# Changing a nanobody against a cyanobacterial toxin

The target is the cytotoxic translational repressor of a toxin-antitoxin stability system from Cyanophyceae.

Target sequence: MTGSTPFSIEKSDNFQRSFKKLAKFHGTGFVELVAQVLEDLLENQYPQNSRQEPLPGKIRLPEEWTFHKLELRFSKGASGQIRLMYLVNANTYTIKLVWIYSHEQFTKRPADADLKSVIQEILDC

Starting nanobody, numbered sequentially along the chain: QLQLVESGGGLVQAGGSMRLSCAASRNIRFDPIGWHRQAPGKQRELVAKIDGGGTDYADSVKGRFTISRDNTKNTVYLQMNSLKVEDTAVYYCAATGFLTGTEYWGQGTQVTVSS

Predicted starting complex, target first:
Amino acid sequence: MTGSTPFSIEKSDNFQRSFKKLAKFHGTGFVELVAQVLEDLLENQYPQNSRQEPLPGKIRLPEEWTFHKLELRFSKGASGQIRLMYLVNANTYTIKLVWIYSHEQFTKRPADADLKSVIQEILDC
Amino acid sequence: QLQLVESGGGLVQAGGSMRLSCAASRNIRFDPIGWHRQAPGKQRELVAKIDGGGTDYADSVKGRFTISRDNTKNTVYLQMNSLKVEDTAVYYCAATGFLTGTEYWGQGTQVTVSS
């Protein structure tokens, strides 16, 4: 469902650090791609290239939060296979950005201990 | 990169109205955007800003100026009403990149309010 109410996007410290690493590696074209992806995410929080992502370990999210991973291709090879992890709250119309990484950095995703720590920090604030 | 181009400035009599436009070279839906002004011999000051949390204004313009955004045109506006001679300045549009924190500035547009 698109356009029913405006969502907002918040970035976490971890997202900002992870984005900075990729932007330094890839340059301004990557920044423009990510900006467009965030724009599209405001209109459709669950696009075809996104899926609900398994939670790390045995954590439980506070009510109405769900965890998602969006797949992007910026360039050829593992360094251009980009993943954006984000949280959605459909009641408050809020998206919180968790992590952005390439398959060169992590074959599948960041370690569960790190993901758990980051998610708990984002939602306990 | 983000380019910002201001327009709409000019000469207007005190008590009049004017609308400034800031055209962006890309989508700016997330980027905090504001208007600053600098009168001759004075420091540049924030006039109005708009971001995801809302709008904010300098005390000297509250109730007279309104900032707004049209995302379909990648444009931010400053509606200036009840203009005063002391509003005379070069007005600059400025944005902070949501993802990078980089500051971007336009070249400015002159607003002159005559009595």
């Amino acid at each position: 469902m698109t356009g029913s109410t405006p969502f907002s996007i918040e970035k976490s410290d971890n997202f900002q650090r992870s984005f900075k690493k990729l932007a330094k590696f890839h340059g301004t074209g990557f920044v423009e791609l990510v900006a467009q992806v965030l724009e599209d995410l405001l209109e459709n929080q669950y696009p075809q290239n996104s899926r609900q992502e398994p939670l790390p370990g045995k954590i439980r999210l506070p009510e109405e939060w769900t965890f998602h991973k969006l797949e992007l291709r910026f360039s050829k090879g593992a360094s251009g296979q980009i993943r954006l992890m984000y949280l959605v709250n459909a009641n408050t119309y809020t998206i919180k950005l968790v992590w952005i990484y390439s398959h060169e950095q992590f074959t599948k995703r960041p370690a569960d201990a790190d993901l758990k720590s980051v998610i708990q920090e984002i939602l306990d604030c | 990169q983000l380019q910002l181009v201001e327009s709409g400035g000019g000469l207007v009599q005190a008590g009049g109205s004017m609308r400034l436009s800031c055209a962006a070279s890309r989508n700016i839906r997330f980027d905090p955007i504001g208007w600053h002004r600098q009168a001759p011999g004075k420091q540049r000051e924030l006039v109005a800003k708009i971001d995801g949390g809302g709008t904010d204004y300098a005390d000297s313009v509250k109730g007279r100026f309104t900032i707004s955004r049209d995302n379909t045109k990648n444009t931010v506006y400053l509606q200036m009403n009840s203009l005063k001679v002391e509003d005379t300045a070069v007005y600059y549009c400025a944005a902070t990149g949501f993802l990078t924190g980089t500051e971007y500035w336009g070249q400015g547009t002159q607003v002159t309010v005559s009595s």

None of these binders has been made or tested, so every structure and binding effect is a prediction.

## L99A

Is L99A, in the binder's CDR3 loop, worth making? Probably not; binding is predicted to fall sharply. L99 rests against the target's F15, F19, V34 and A35 and makes a backbone hydrogen bond to its Q16. With alanine, the binder has no reliable placement, probably because a methyl group covers too little of this hydrophobic, helical patch. The starting design remains the running best.

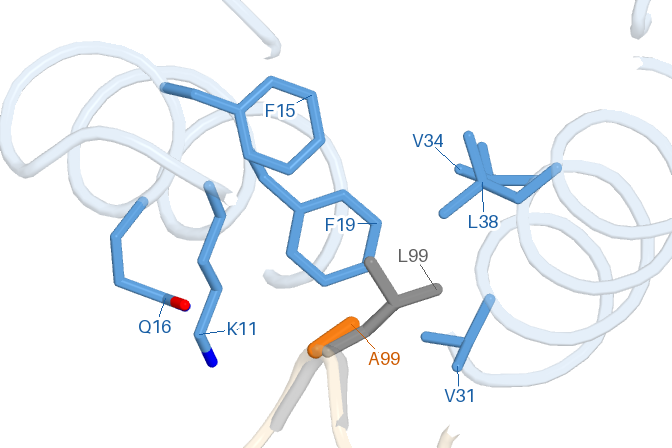
L99A laid onto the earlier pose, with the old side chain gray, the new one orange and target residues, including F15, F19 and V34, blue. Throughout, dashed lines are the polar contacts of just the one model drawn; the description keeps to bonds found in a majority of the models.

## F30N

Does F30N, in CDR1, gain affinity? No, it reduces predicted affinity. The binder's F30 touches I9 on a target strand and L38, E39 and L42 on a target helix. Asparagine is small and polar, likely a poor partner for this mostly oily surface, and no dependable complex emerges.

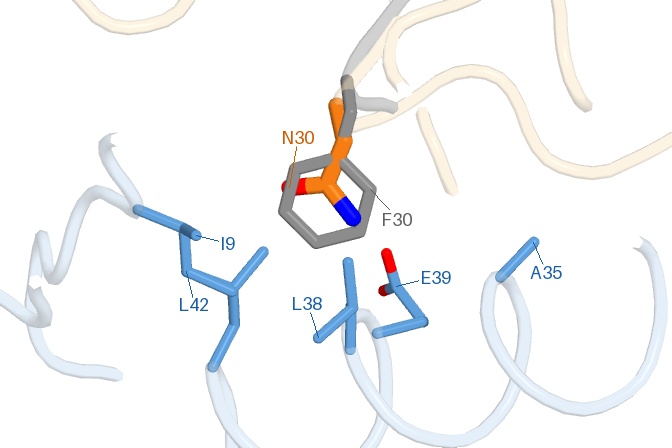
F30N beside the target's I9, L38, E39 and L42.

## N27R+F30Y

What does N27R+F30Y do to binding? It is expected to weaken it. In the running best, CDR1's N27 hydrogen-bonds to the target's E39, which F30 also touches. The variant brings a longer, charged side chain and a ring hydroxyl, but its position is uncertain, and neither change can be blamed alone.

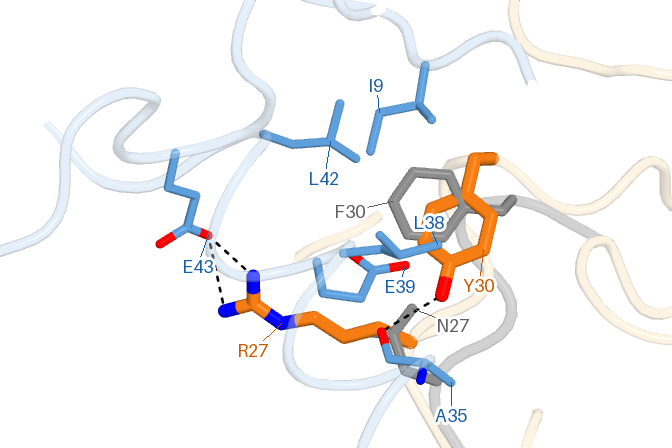
N27R+F30Y near the target's I9, E39 and L42.

## R29Y+L99F

Would R29Y+L99F be worthwhile? Probably not; a loss of binding is predicted. CDR1's R29 lies against the target's L42 and forms salt bridges with its E39 and E43. Tyrosine gives up that charge, while phenylalanine adds bulk at binder position 99. Either could matter, and there is no trustworthy structure to separate them.

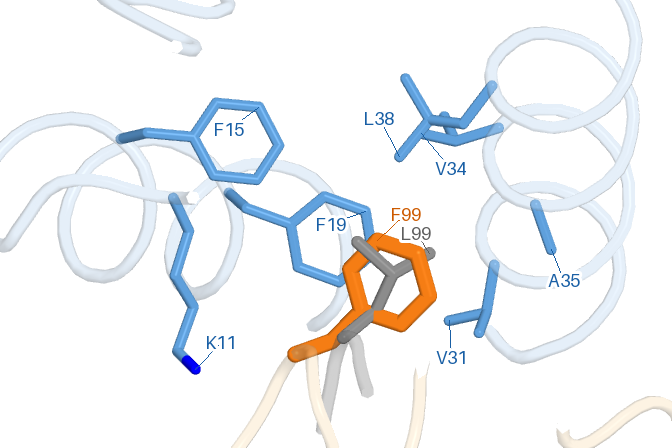
L99F among the target's F15, F19, V34 and A35.

## L99I

Is L99I a change that raises affinity? No, computed affinity drops steeply. Isoleucine matches leucine in size and greasiness but branches closer to the backbone. The binder no longer settles convincingly on the target, which suggests that the patch around the target's F15 and F19 is sensitive to shape.

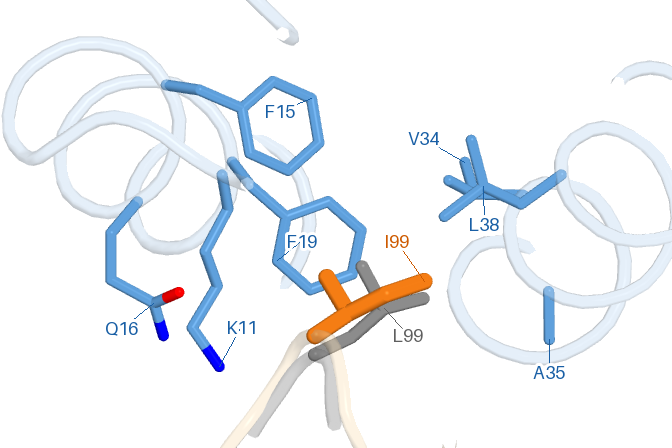
L99I with the target's F15, Q16, F19 and V34.

## I28V+L99P

How does I28V+L99P affect binding? Predicted binding becomes much weaker, and the bound arrangement is unclear. CDR1's I28 has no lasting contact with the target. Proline removes the binder's leucine side chain and constrains a backbone that hydrogen-bonds to the target's Q16. It is the likelier culprit, though this step does not isolate it.

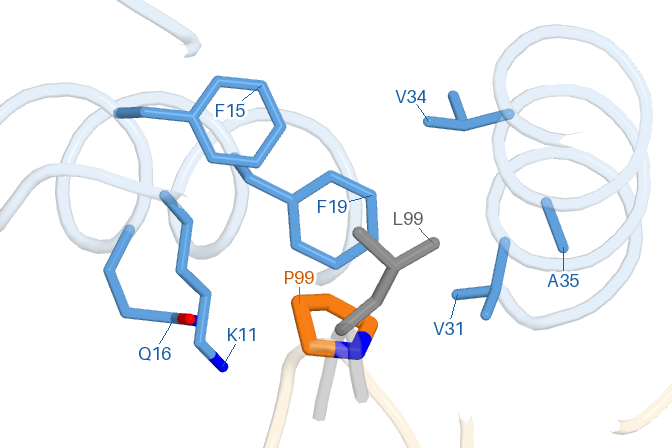
L99P laid onto the earlier pose, near the target's F15, Q16 and F19.

## F30L+F98D

Is there anything to gain from F30L+F98D? Probably not; a large fall in binding is predicted, with no credible docking. CDR3's F98 sits against the target's I9, K11 and L38 and makes a backbone hydrogen bond to K11. Aspartate would put a charge against largely nonpolar neighbours, a plausible cost, although binder position 30 changes too.

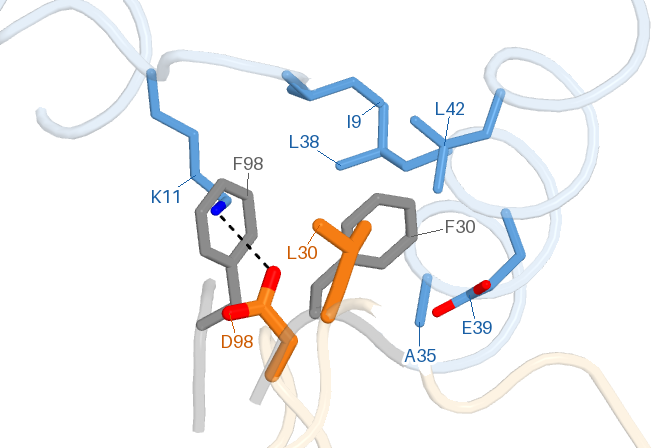
F30L+F98D beside the target's I9, K11, L38 and L42.

## F30L+I33V

Does F30L+I33V increase affinity? Yes, predicted affinity improves, and this becomes the running best. The binder's L30 meets the target's I9, L38, E39 and L42 just as phenylalanine does, while CDR1 position 33 makes no steady contact before or after. The contacts therefore don't explain the gain or say which change earns it. Leucine's acceptance here does point toward F98D as the previous step's problem.

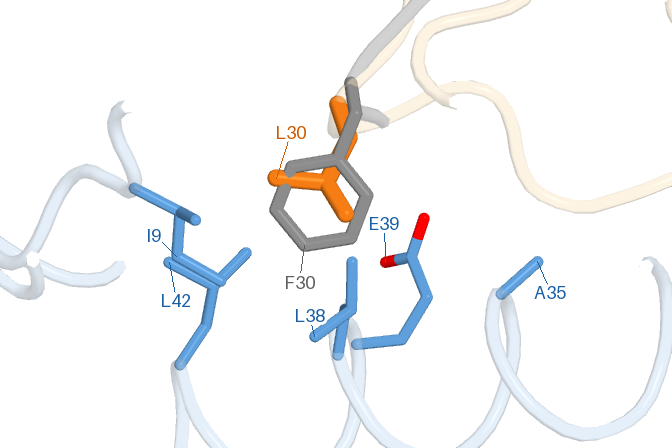
F30L against the target's I9, L38, E39 and L42.

## L99W

What consequence does L99W have? Modelled binding becomes far weaker. In the running best, L99 reaches the target's L38 as well as F15, F19, V34 and A35. Tryptophan's double ring may be too large for that space, and the binder cannot be placed with confidence.

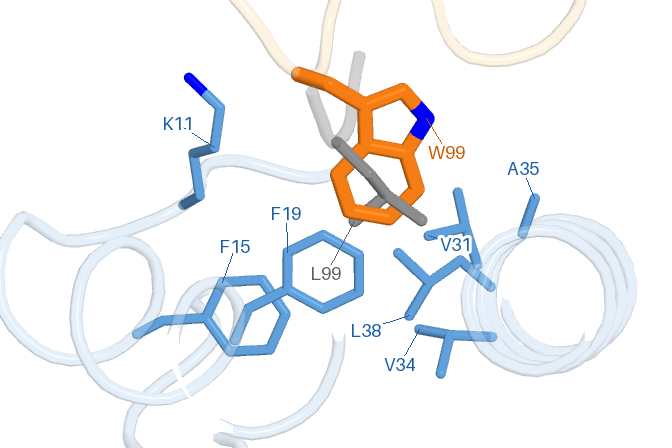
L99W amid the target's F15, F19, V34 and L38.

## L30F+G97D

Is L30F+G97D worth adopting? Probably not; binding is expected to decline. Phenylalanine keeps leucine's target neighbours, and CDR3 position 97 has no stable contact as either glycine or aspartate. The contacts leave the loss unexplained, though a poorer fit of the ring or the loss of glycine's flexibility could contribute.

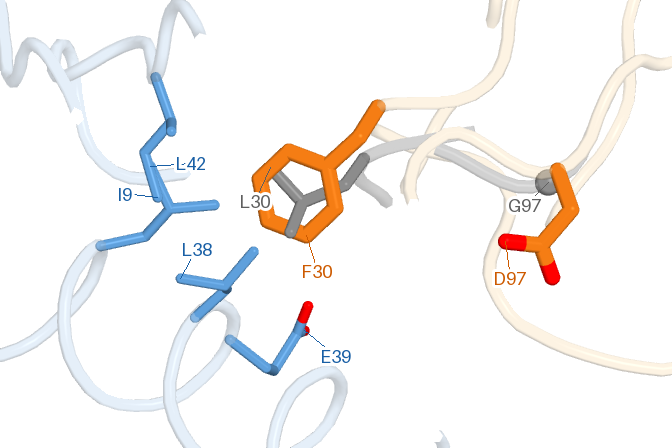
L30F+G97D with the target's I9, L38, E39 and L42.

## L30Y+F98W

Does L30Y+F98W bring higher affinity? No, it greatly reduces predicted affinity. The binder's L30 and F98 both lean on the target's I9 and L38, so enlarging both may crowd a shared surface. No well-defined complex is available to confirm this.

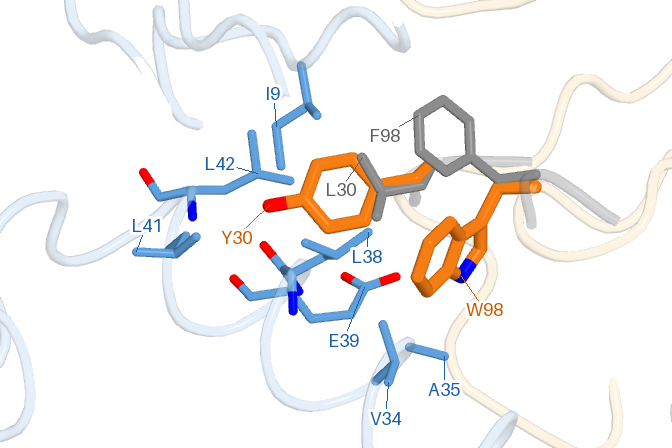
L30Y+F98W laid onto the earlier pose, near the target's I9, L38 and L42.

## L30K

What happens to binding with L30K? It is predicted to become much weaker, with no settled binding mode. Lysine might seem a natural partner for the target's E39, but leucine's other partners there, I9, L38 and L42, are hydrophobic. Burying a charge among them is probably costly.

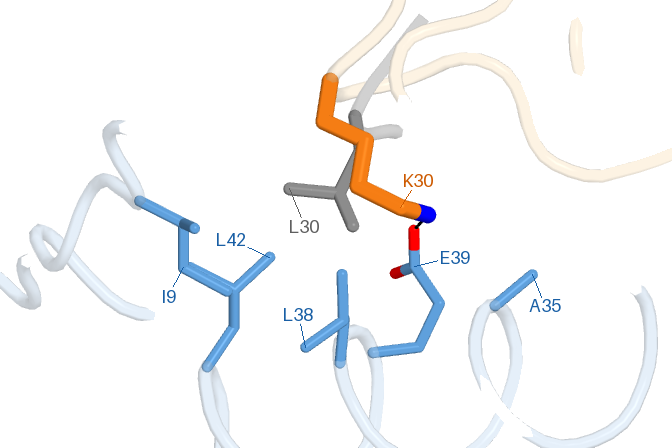
L30K near the target's I9, L38, E39 and L42.

## R29H

Would R29H be worth making? Probably, yes. A gain in binding is predicted, and the change joins the running best. Going into this step, the binder's R29 touches the target's L42 and forms a salt bridge with its E43. Histidine keeps the first contact and loses the second, while binder residues H29 and L30 both gain backbone hydrogen bonds to the target's E39.

The binder's R26 also meets the target's A35. The shorter side chain may let CDR1 seat more snugly, outweighing both the lost bridge and a new approach of like charges, between the binder's D31 and the target's E39.

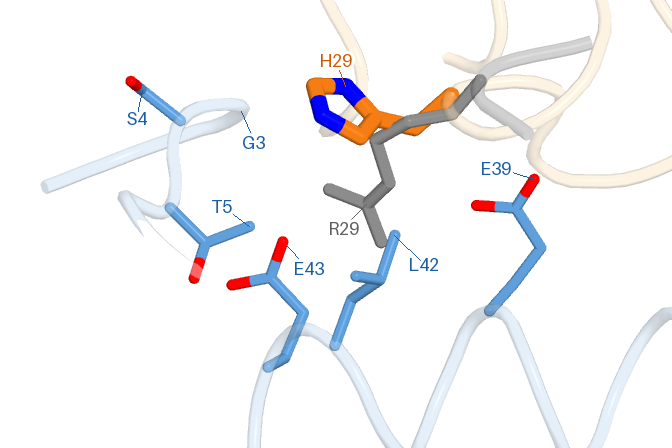
R29H beside the target's E39, L42 and E43.

## H29W

Is H29W a gain for affinity? No, computed affinity falls. Tryptophan still touches the target's L42, but both backbone hydrogen bonds to its E39 disappear. The binder's L30 also stops packing against that glutamate, and R26 leaves the target's A35. The bulkier ring seems to unseat the loop.

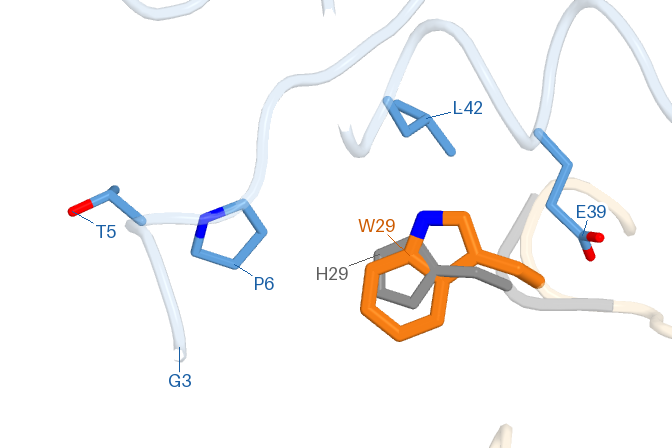
H29W near the target's P6, E39 and L42.

## L30F

What effect does L30F have on its own? Predicted binding becomes far weaker. The ring reaches the same target residues as leucine, yet binder positions 29 and 30 lose their backbone hydrogen bonds to the target's E39, and R26 loses the target's A35. Moving the binder's D31 away from that glutamate evidently does not compensate. At least alongside H29, leucine appears to suit the loop's seating better.

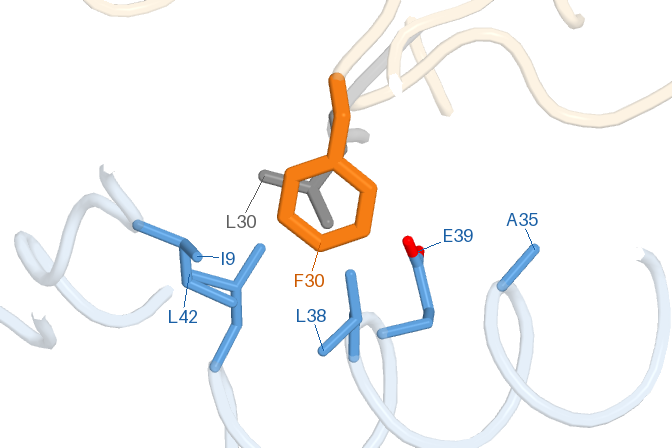
L30F against the target's I9, A35, L38, E39 and L42.

## N27R

Is N27R alone worthwhile? Probably, yes. Binding is predicted to strengthen, and the change is carried into the running best. Like asparagine, arginine lies against the target's E39, but it also forms a salt bridge with the target's D40. That pairing plausibly outweighs two losses: the binder's R26 leaves the target's A35, and L99 gives up its backbone hydrogen bond to the target's Q16. The earlier result with N27R+F30Y may thus reflect the tyrosine or the different surrounding loop.

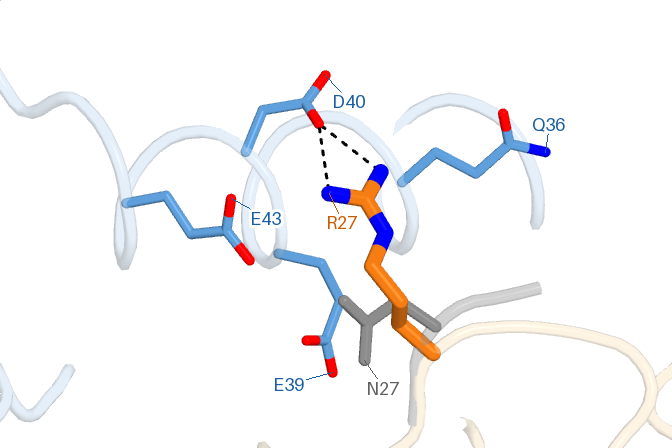
N27R with the target's Q36, E39, D40 and E43.

## L99I

Does L99I improve affinity in this background? No, it lowers predicted affinity. Isoleucine retains the target's F19, V34, A35 and L38 but misses F15, and the binder's neighbouring T100 loses the target's V31. Branching near the backbone apparently fills this patch less completely.

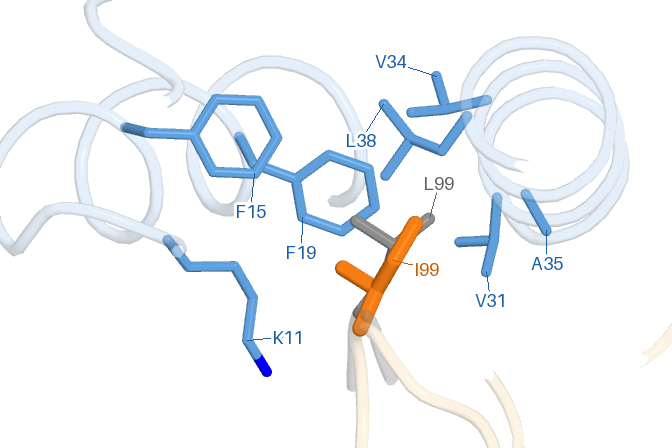
L99I among the target's F15, F19, V31 and L38.

## F98L+L99F

How does binding respond to F98L+L99F? It is expected to weaken greatly. Swapping these neighbours preserves the loop's composition, yet leaves no convincing fit to replace their contacts around the target's I9 and F15. The arrangement of hydrophobic groups seems to matter, though the two effects cannot be separated.

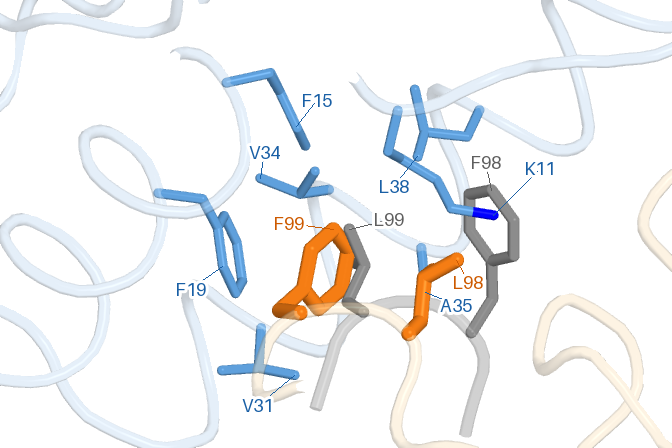
F98L+L99F near the target's K11, F15, F19 and L38.

## L30H

Would the binder benefit from L30H? Probably not; binding is predicted to fall steeply, and the binder's placement becomes uncertain. Histidine's polar ring is likely a poor substitute for leucine against the target's I9, L38 and L42, and it may also disturb the backbone hydrogen bond to E39.

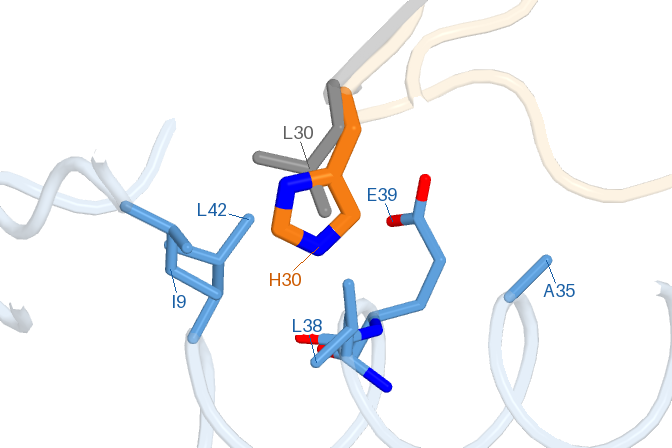
L30H beside the target's I9, L38, E39 and L42.

## F30L+I33V+R29H+N27R

The best design overall carries F30L+I33V+R29H+N27R. Its predicted binding is far better than the starting design's, and its interface is modelled with confidence.

Final sequence: QLQLVESGGGLVQAGGSMRLSCAASRRIHLDPVGWHRQAPGKQRELVAKIDGGGTDYADSVKGRFTISRDNTKNTVYLQMNSLKVEDTAVYYCAATGFLTGTEYWGQGTQVTVSS

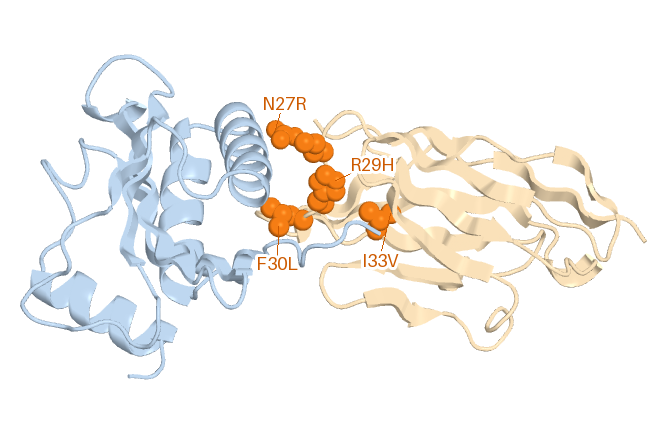
The whole final complex, with the target pale blue, the binder pale orange and the side chains changed from the start as orange spheres.

So what does this target want from a binder? The predictions favor a closely fitted hydrophobic core at binder positions 30, 98 and 99. Leucine at 99 covers the target's F15, F19, V34, A35 and L38, and smaller, larger or differently branched replacements all fare worse. Leucine at 30 suits the target's I9, L38 and L42. Phenylalanine at 98 spans the target's strand and helix, although it is never varied alone.

Along the target's acidic helix, the predictions favor arginine at binder position 27, reaching the target's D40, and histidine at 29, with backbone hydrogen bonds from CDR1 to the target's E39. In the final model, the binder's R26 also forms a salt bridge with the target's E32, and T100 touches the target's V31. The predictions argue against polar or charged side chains in the core, extra bulk there, and large rings that cost CDR1 its backbone hydrogen bonds.